How does a small binder grip a largely helical surface where leucines lie among lysines and glutamates? It has to cover nonpolar side chains without stranding the charges beside them. The target here is 50S ribosomal protein L7/L12 from Candidatus Karelsulcia muelleri, and the binder is a nanobody.

Target sequence: MKIKKIAKELVSLTVLQINELSKILHEKYGIDDISLTTNTQNPQTSAHQKTKEKVQTKFDLILKTPGQSKLAVIKLIRSLTGHGLKDSKELVDKVPSIIKSNLNKAEAELLIKEFYKIGALAELK

Starting nanobody: EVQLVESGGGLVQAGESLRLSCAASGSVDDILLMGWYRQPPGKQREGVAAITNGGYIWYAESVKGRFAISKANAKNTVYLQMNSLRPEDTAVYYCKVYAPAGTYWGQGTQVTVSS

Numbering runs sequentially along each chain and follows no antibody scheme. All structures and outcomes are computed, and none has been confirmed by experiment. Each trial is compared with the parent sequence, the best design up to that point.

## Trial 1: A101G

The starting nanobody has no reliable pose, so A101 in its CDR3 has no known contacts. What does A101G do?

It gives a better predicted binder and is kept. G101 only grazes target R78 and G82, so any benefit may come from backbone freedom or the loss of a methyl group.

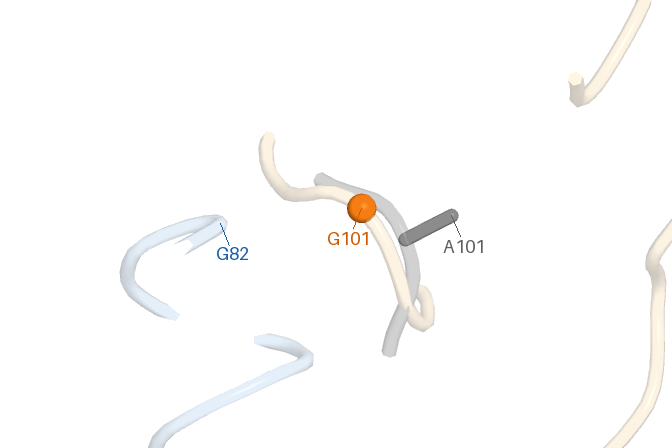
A101G near target G82, with the old side chain gray, the new one orange and target residues blue. Each close-up shows one of several predicted models, with close polar atoms joined by dashes; the text goes by what most predictions agree on, which may be fewer bonds.

## Trial 2: D30Y, G54S

Binder D30 in CDR1 packs and forms a salt bridge with target K75, and makes a backbone hydrogen bond to S79. G54 in CDR2 bonds to target E114 through its backbone. How do D30Y and G54S fare together?

The pair makes a better predicted binder, and both carry forward. Y30 lies against K75, L76 and S79, while S54 adds a hydrogen bond to E114 and packs against K117. Broader contact may outweigh the lost salt bridge, though neither substitution is isolated.

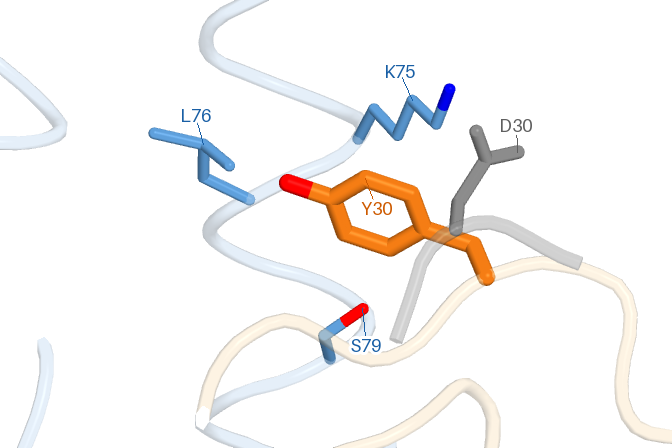
D30Y with target K75, L76 and S79.

## Trial 3: T103W

T103 in CDR3 brushes target S79, L80 and K100. What follows from T103W?

The result is a far poorer predicted binder. W103 reaches target E107, but binder Y98 loses its hydrogen bond there, and Y30 leaves K75 and L76. The bulky ring probably displaces more useful contacts.

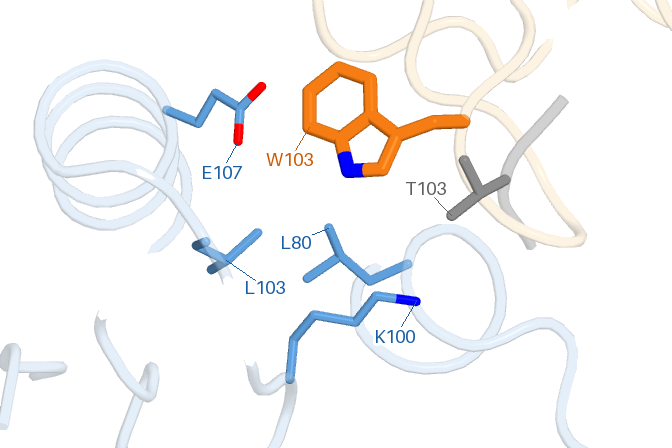
T103W with target L80, K100, L103 and E107.

## Trial 4: L32I, A99L, G101M

L32 in CDR1 sits against target L76, S79, L80, L111 and E114. In CDR3, A99 skims R78 and S79, and G101 skims R78 and G82. What comes of L32I, A99L and G101M?

This variant is a poorer predicted binder. The pose moves, I32 no longer packs against S79 or L111, L99 makes only faint contact, and M101 finds no stable partner. Any of the three could be responsible.

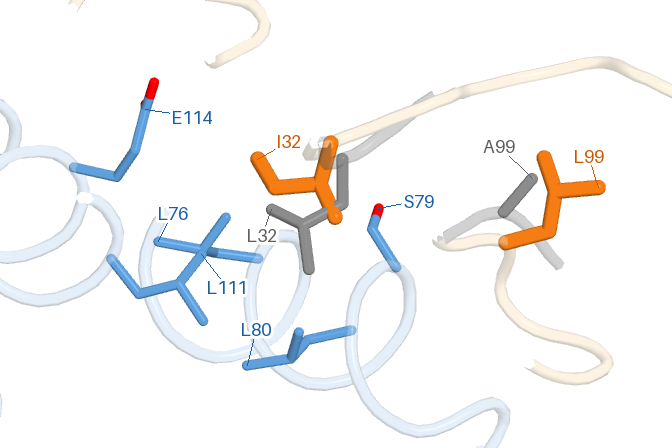
L32I and A99L with target L76, S79, L80, L111 and E114.

## Trial 5: A99T

With binder A99 only just reaching target R78 and S79, what does A99T do alone?

It yields a much poorer predicted binder. T99 remains marginal, but Y30 comes off target K75 and L76, and L32 comes off S79. A larger side chain here may disturb how the neighboring CDR1 sits.

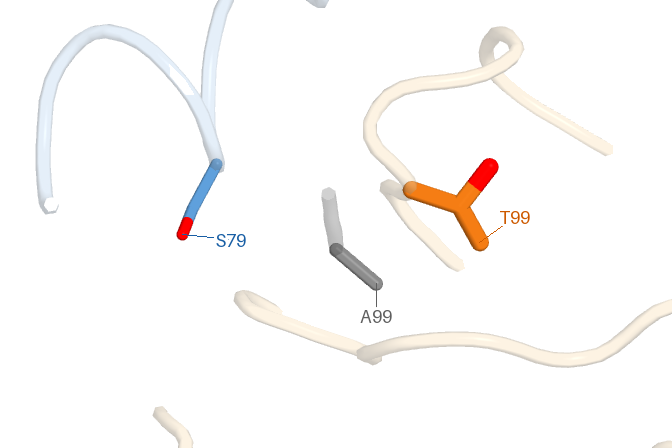
A99T beside target S79.

## Trial 6: S54A, T103N

Binder S54 hydrogen-bonds to target E114 and packs against K117, while T103 lightly meets S79, L80 and K100. What is the effect of S54A with T103N?

A poorer predicted binder results. A54 keeps the backbone bond and the K117 contact but lacks the hydroxyl that bonded to E114, and N103 only brushes S79. That lost bond may matter, but the two effects cannot be separated.

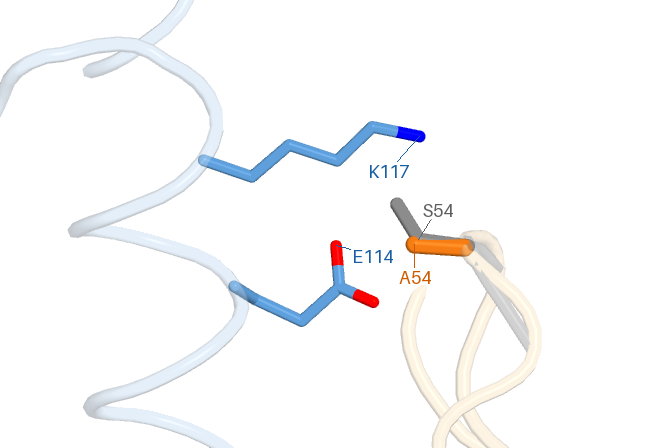
S54A with target E114 and K117.

## Trial 7: Y98L

Y98 in CDR3 rests against target L80, K100 and E107, and hydrogen-bonds to E107. How does Y98L compare?

Leucine makes it a poorer predicted binder. L98 has only glancing contact with target L80, K100, L103 and L111. Tyrosine seems to suit this mixed patch by offering both a broad ring and a hydroxyl.

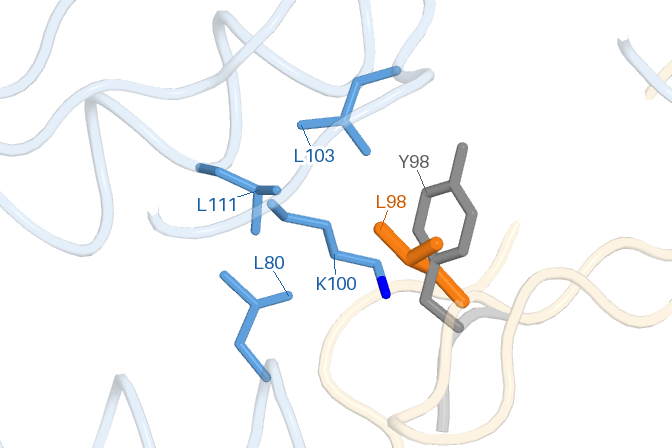
Y98L with target L80, K100, L103 and L111.

## Trial 8: L32N

Binder L32 contacts target L76, L80 and L111, along with S79 and E114. What happens with L32N?

The variant is a poorer predicted binder. N32 gains a hydrogen bond to S79 but keeps packing only against L80. A polar amide is probably a weak replacement among leucines.

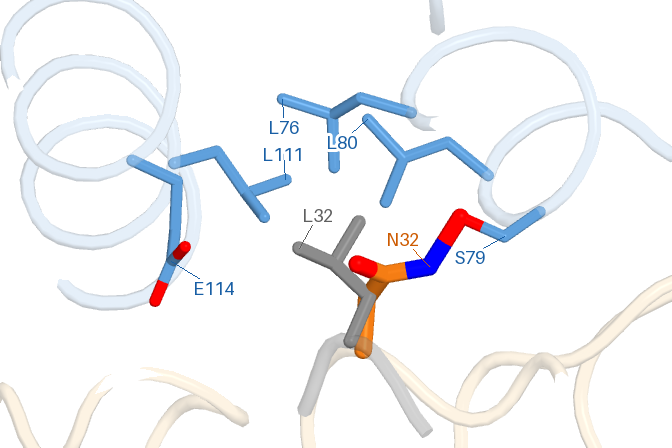
L32N with target L76, S79, L80, L111 and E114.

## Trial 9: L32F

Starting again from binder L32 among those target leucines, what does L32F bring?

It produces a far poorer predicted binder, with no dependable pose. There are no contacts to interpret, but the ring may be too large for the space that leucine fills.

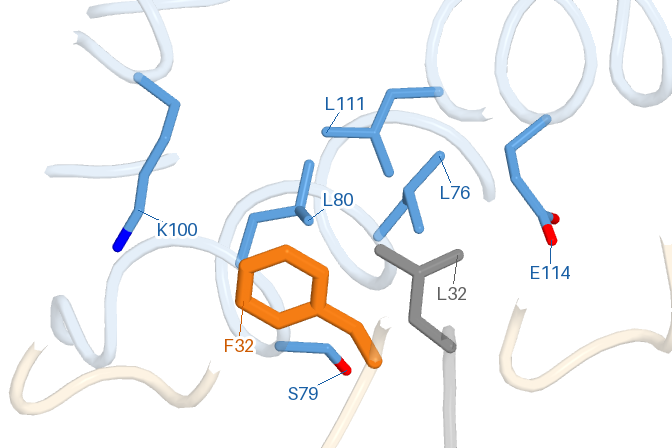
L32F with target L76, S79, L80, K100, L111 and E114.

## Trial 10: Y30R

Binder Y30 lies across target K75, L76 and S79. How does Y30R fare?

With arginine, the design is a poorer predicted binder. R30 hardly reaches K75 and S79 and misses L76. The ring's packing is gone, and a positive charge may be unwelcome beside the lysine.

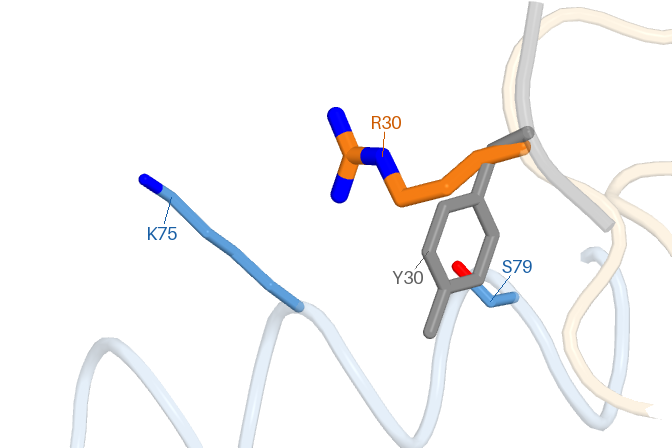
Y30R with target K75 and S79.

## Trial 11: A50L, S54W, Y56F

In CDR2, A50 grazes target L110, S54 bonds to E114 and meets K117, and Y56 packs against K113 and E114. What do A50L, S54W and Y56F do together?

They give a better predicted binder, which becomes the parent sequence. L50 packs against target A106, E107 and L110. W54 keeps the backbone bond while covering E114 and K117, and F56 also reaches K117. Wider coverage, including the carbon stems of charged residues, plausibly offsets the lost serine bond, though the credit cannot be divided.

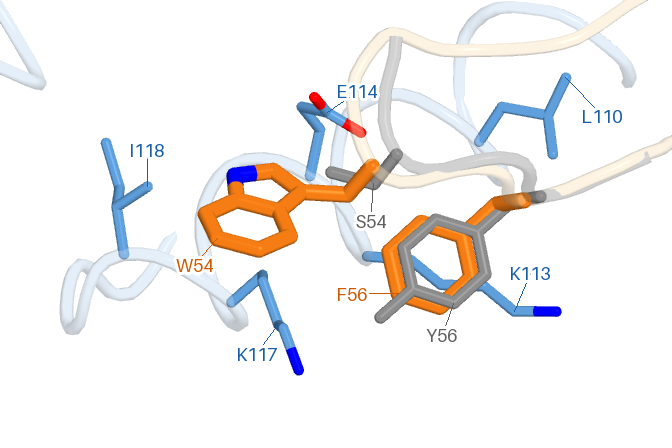
Y56F and S54W with target L110, K113, E114, K117 and I118.

## Trial 12: N53L, I57F, G102Q

In CDR2, N53 skims target E114 and I57 skims L110. G102 in CDR3 brushes R78, S79, T81 and G82. What results from N53L, I57F and G102Q?

The trio makes a much poorer predicted binder. L53 and F57 stay peripheral, and Q102 has no lasting contact. The pose changes, costing binder Y30, L32 and Y98 some packing, with no single substitution clearly to blame.

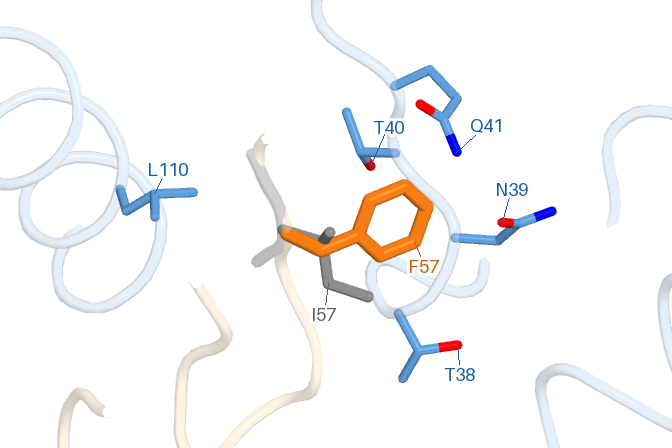
I57F with target T38, N39, T40, Q41 and L110.

## Trial 13: Y98D

Binder Y98 still packs against target L80 and K100 and bonds to E107. What does Y98D change?

Aspartate leaves a far poorer predicted binder. The packing disappears, and D98 puts a negative charge near E107, probably replacing a hydrogen bond with repulsion.

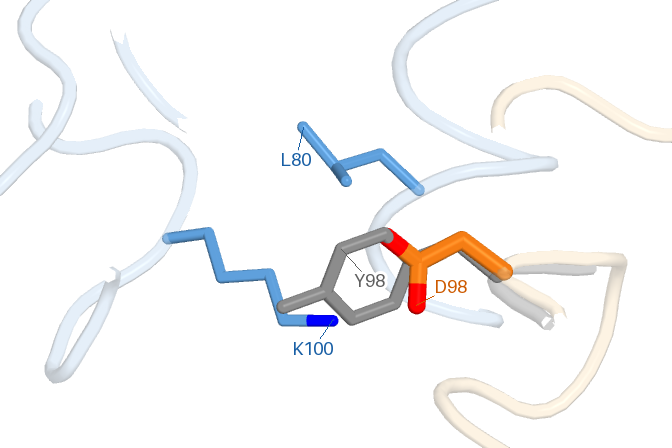
Y98D with target L80 and K100.

## Trial 14: Y30Q

Given that binder Y30 covers target K75, L76 and S79, how does Y30Q compare?

It is a far poorer predicted binder. Q30 meets K75 and makes a backbone hydrogen bond to S79 but loses L76. As with arginine, a flexible polar chain seems unable to replace the ring, though the contacts do not explain so large a drop.

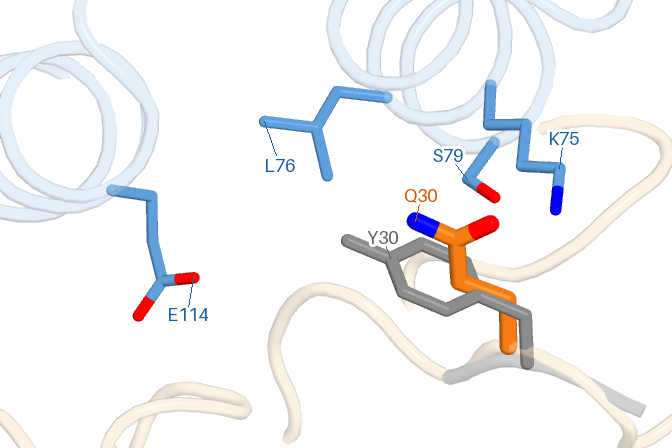
Y30Q with target K75, L76, S79 and E114.

## Trial 15: N53I, G102K

Binder N53 is just within reach of target E114, as G102 is of R78, S79, T81 and G82. What follows from N53I and G102K?

Together they give a much poorer predicted binder. I53 stays marginal, K102 has no steady partner, and the pose shifts with the same losses as in trial 12. Both trials remove G102 and put a hydrophobic residue at 53, so either change could be the cause.

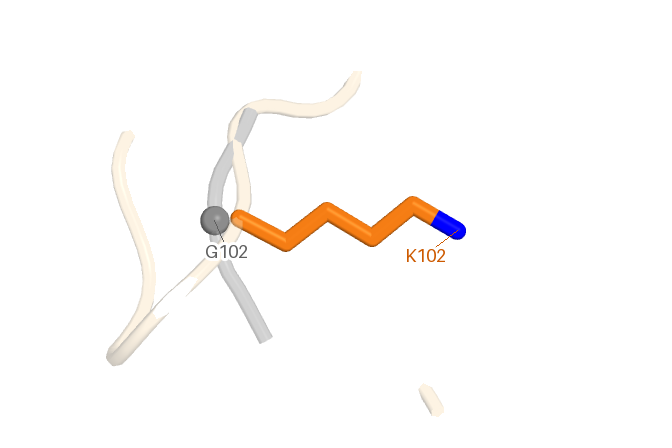
G102K, with no target residue near enough to draw.

## Trial 16: Y30N, W54G, Y98M

Binder Y30 covers target K75, L76 and S79, W54 covers E114 and K117, and Y98 spans L80, K100 and E107. What comes of Y30N, W54G and Y98M?

The outcome is a poorer predicted binder. In a shifted pose, N30 only brushes S79, G54 retains just its backbone bond to E114, and M98 packs against K100 and L103 without bonding to E107. Lost aromatic surface is a likely cause, but no one ring can be singled out.

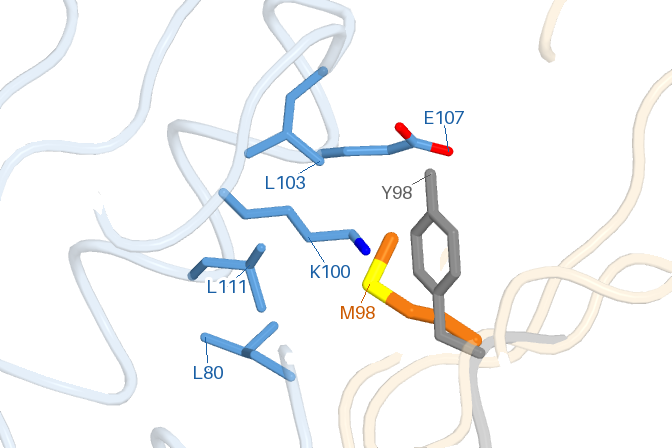
Y98M with target L80, K100, L103, E107 and L111.

## Trial 17: N53R

Binder N53 makes only faint contact with target E114. What does N53R do?

Arginine gives a better predicted binder and is retained. R53 still only grazes E114, while Y30 and L32 stop packing against S79 and Y30 gains a backbone hydrogen bond to it. Longer-range attraction to E114 is possible, but the contacts do not explain the gain.

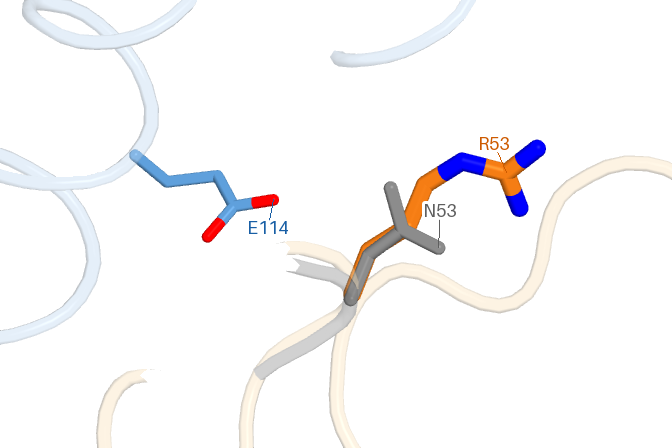
N53R beside target E114.

## What this target wants

The best design carries D30Y, A50L, N53R, G54W, Y56F and A101G. It is a far better predicted binder than the start and has a confidently modelled interface.

Final nanobody: EVQLVESGGGLVQAGESLRLSCAASGSVDYILLMGWYRQPPGKQREGVALITRWGFIWYAESVKGRFAISKANAKNTVYLQMNSLRPEDTAVYYCKVYAPGGTYWGQGTQVTVSS

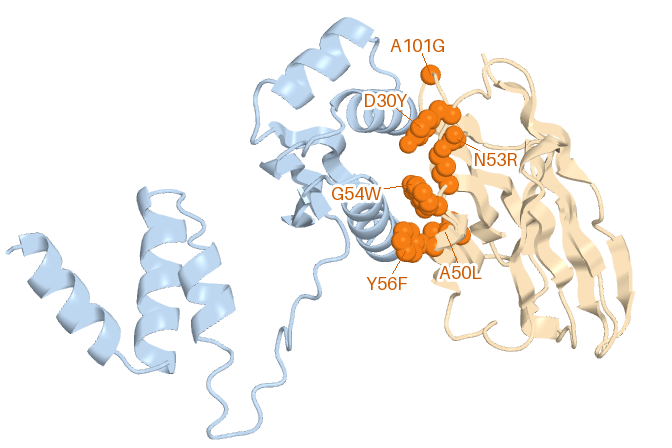
The final complex, with the target pale blue, the binder pale orange and side chains that differ from the start as orange spheres.

The predictions favor tyrosine at binder position 30 against target K75 and L76, leucine at 32 among L76, L80 and L111, and tyrosine at 98 to cover L80 and K100 while bonding to E107. In CDR2 they favor L50, W54 and F56 as a group, spread along the target helix from A106 to I118, with arginine at 53.

Several untested binder residues complete the modelled interface. Framework Y37 hydrogen-bonds to target N104 and E107, K96 forms a salt bridge with E107, T52 bonds to E114, and W58 packs against A106 and L110.

The predictions disfavor flexible polar residues at 30, a polar or bulkier residue at 32, and negative charge at 98. They also lean toward keeping CDR3 positions 99 and 101 to 103 small, although some of that evidence comes from combined substitutions.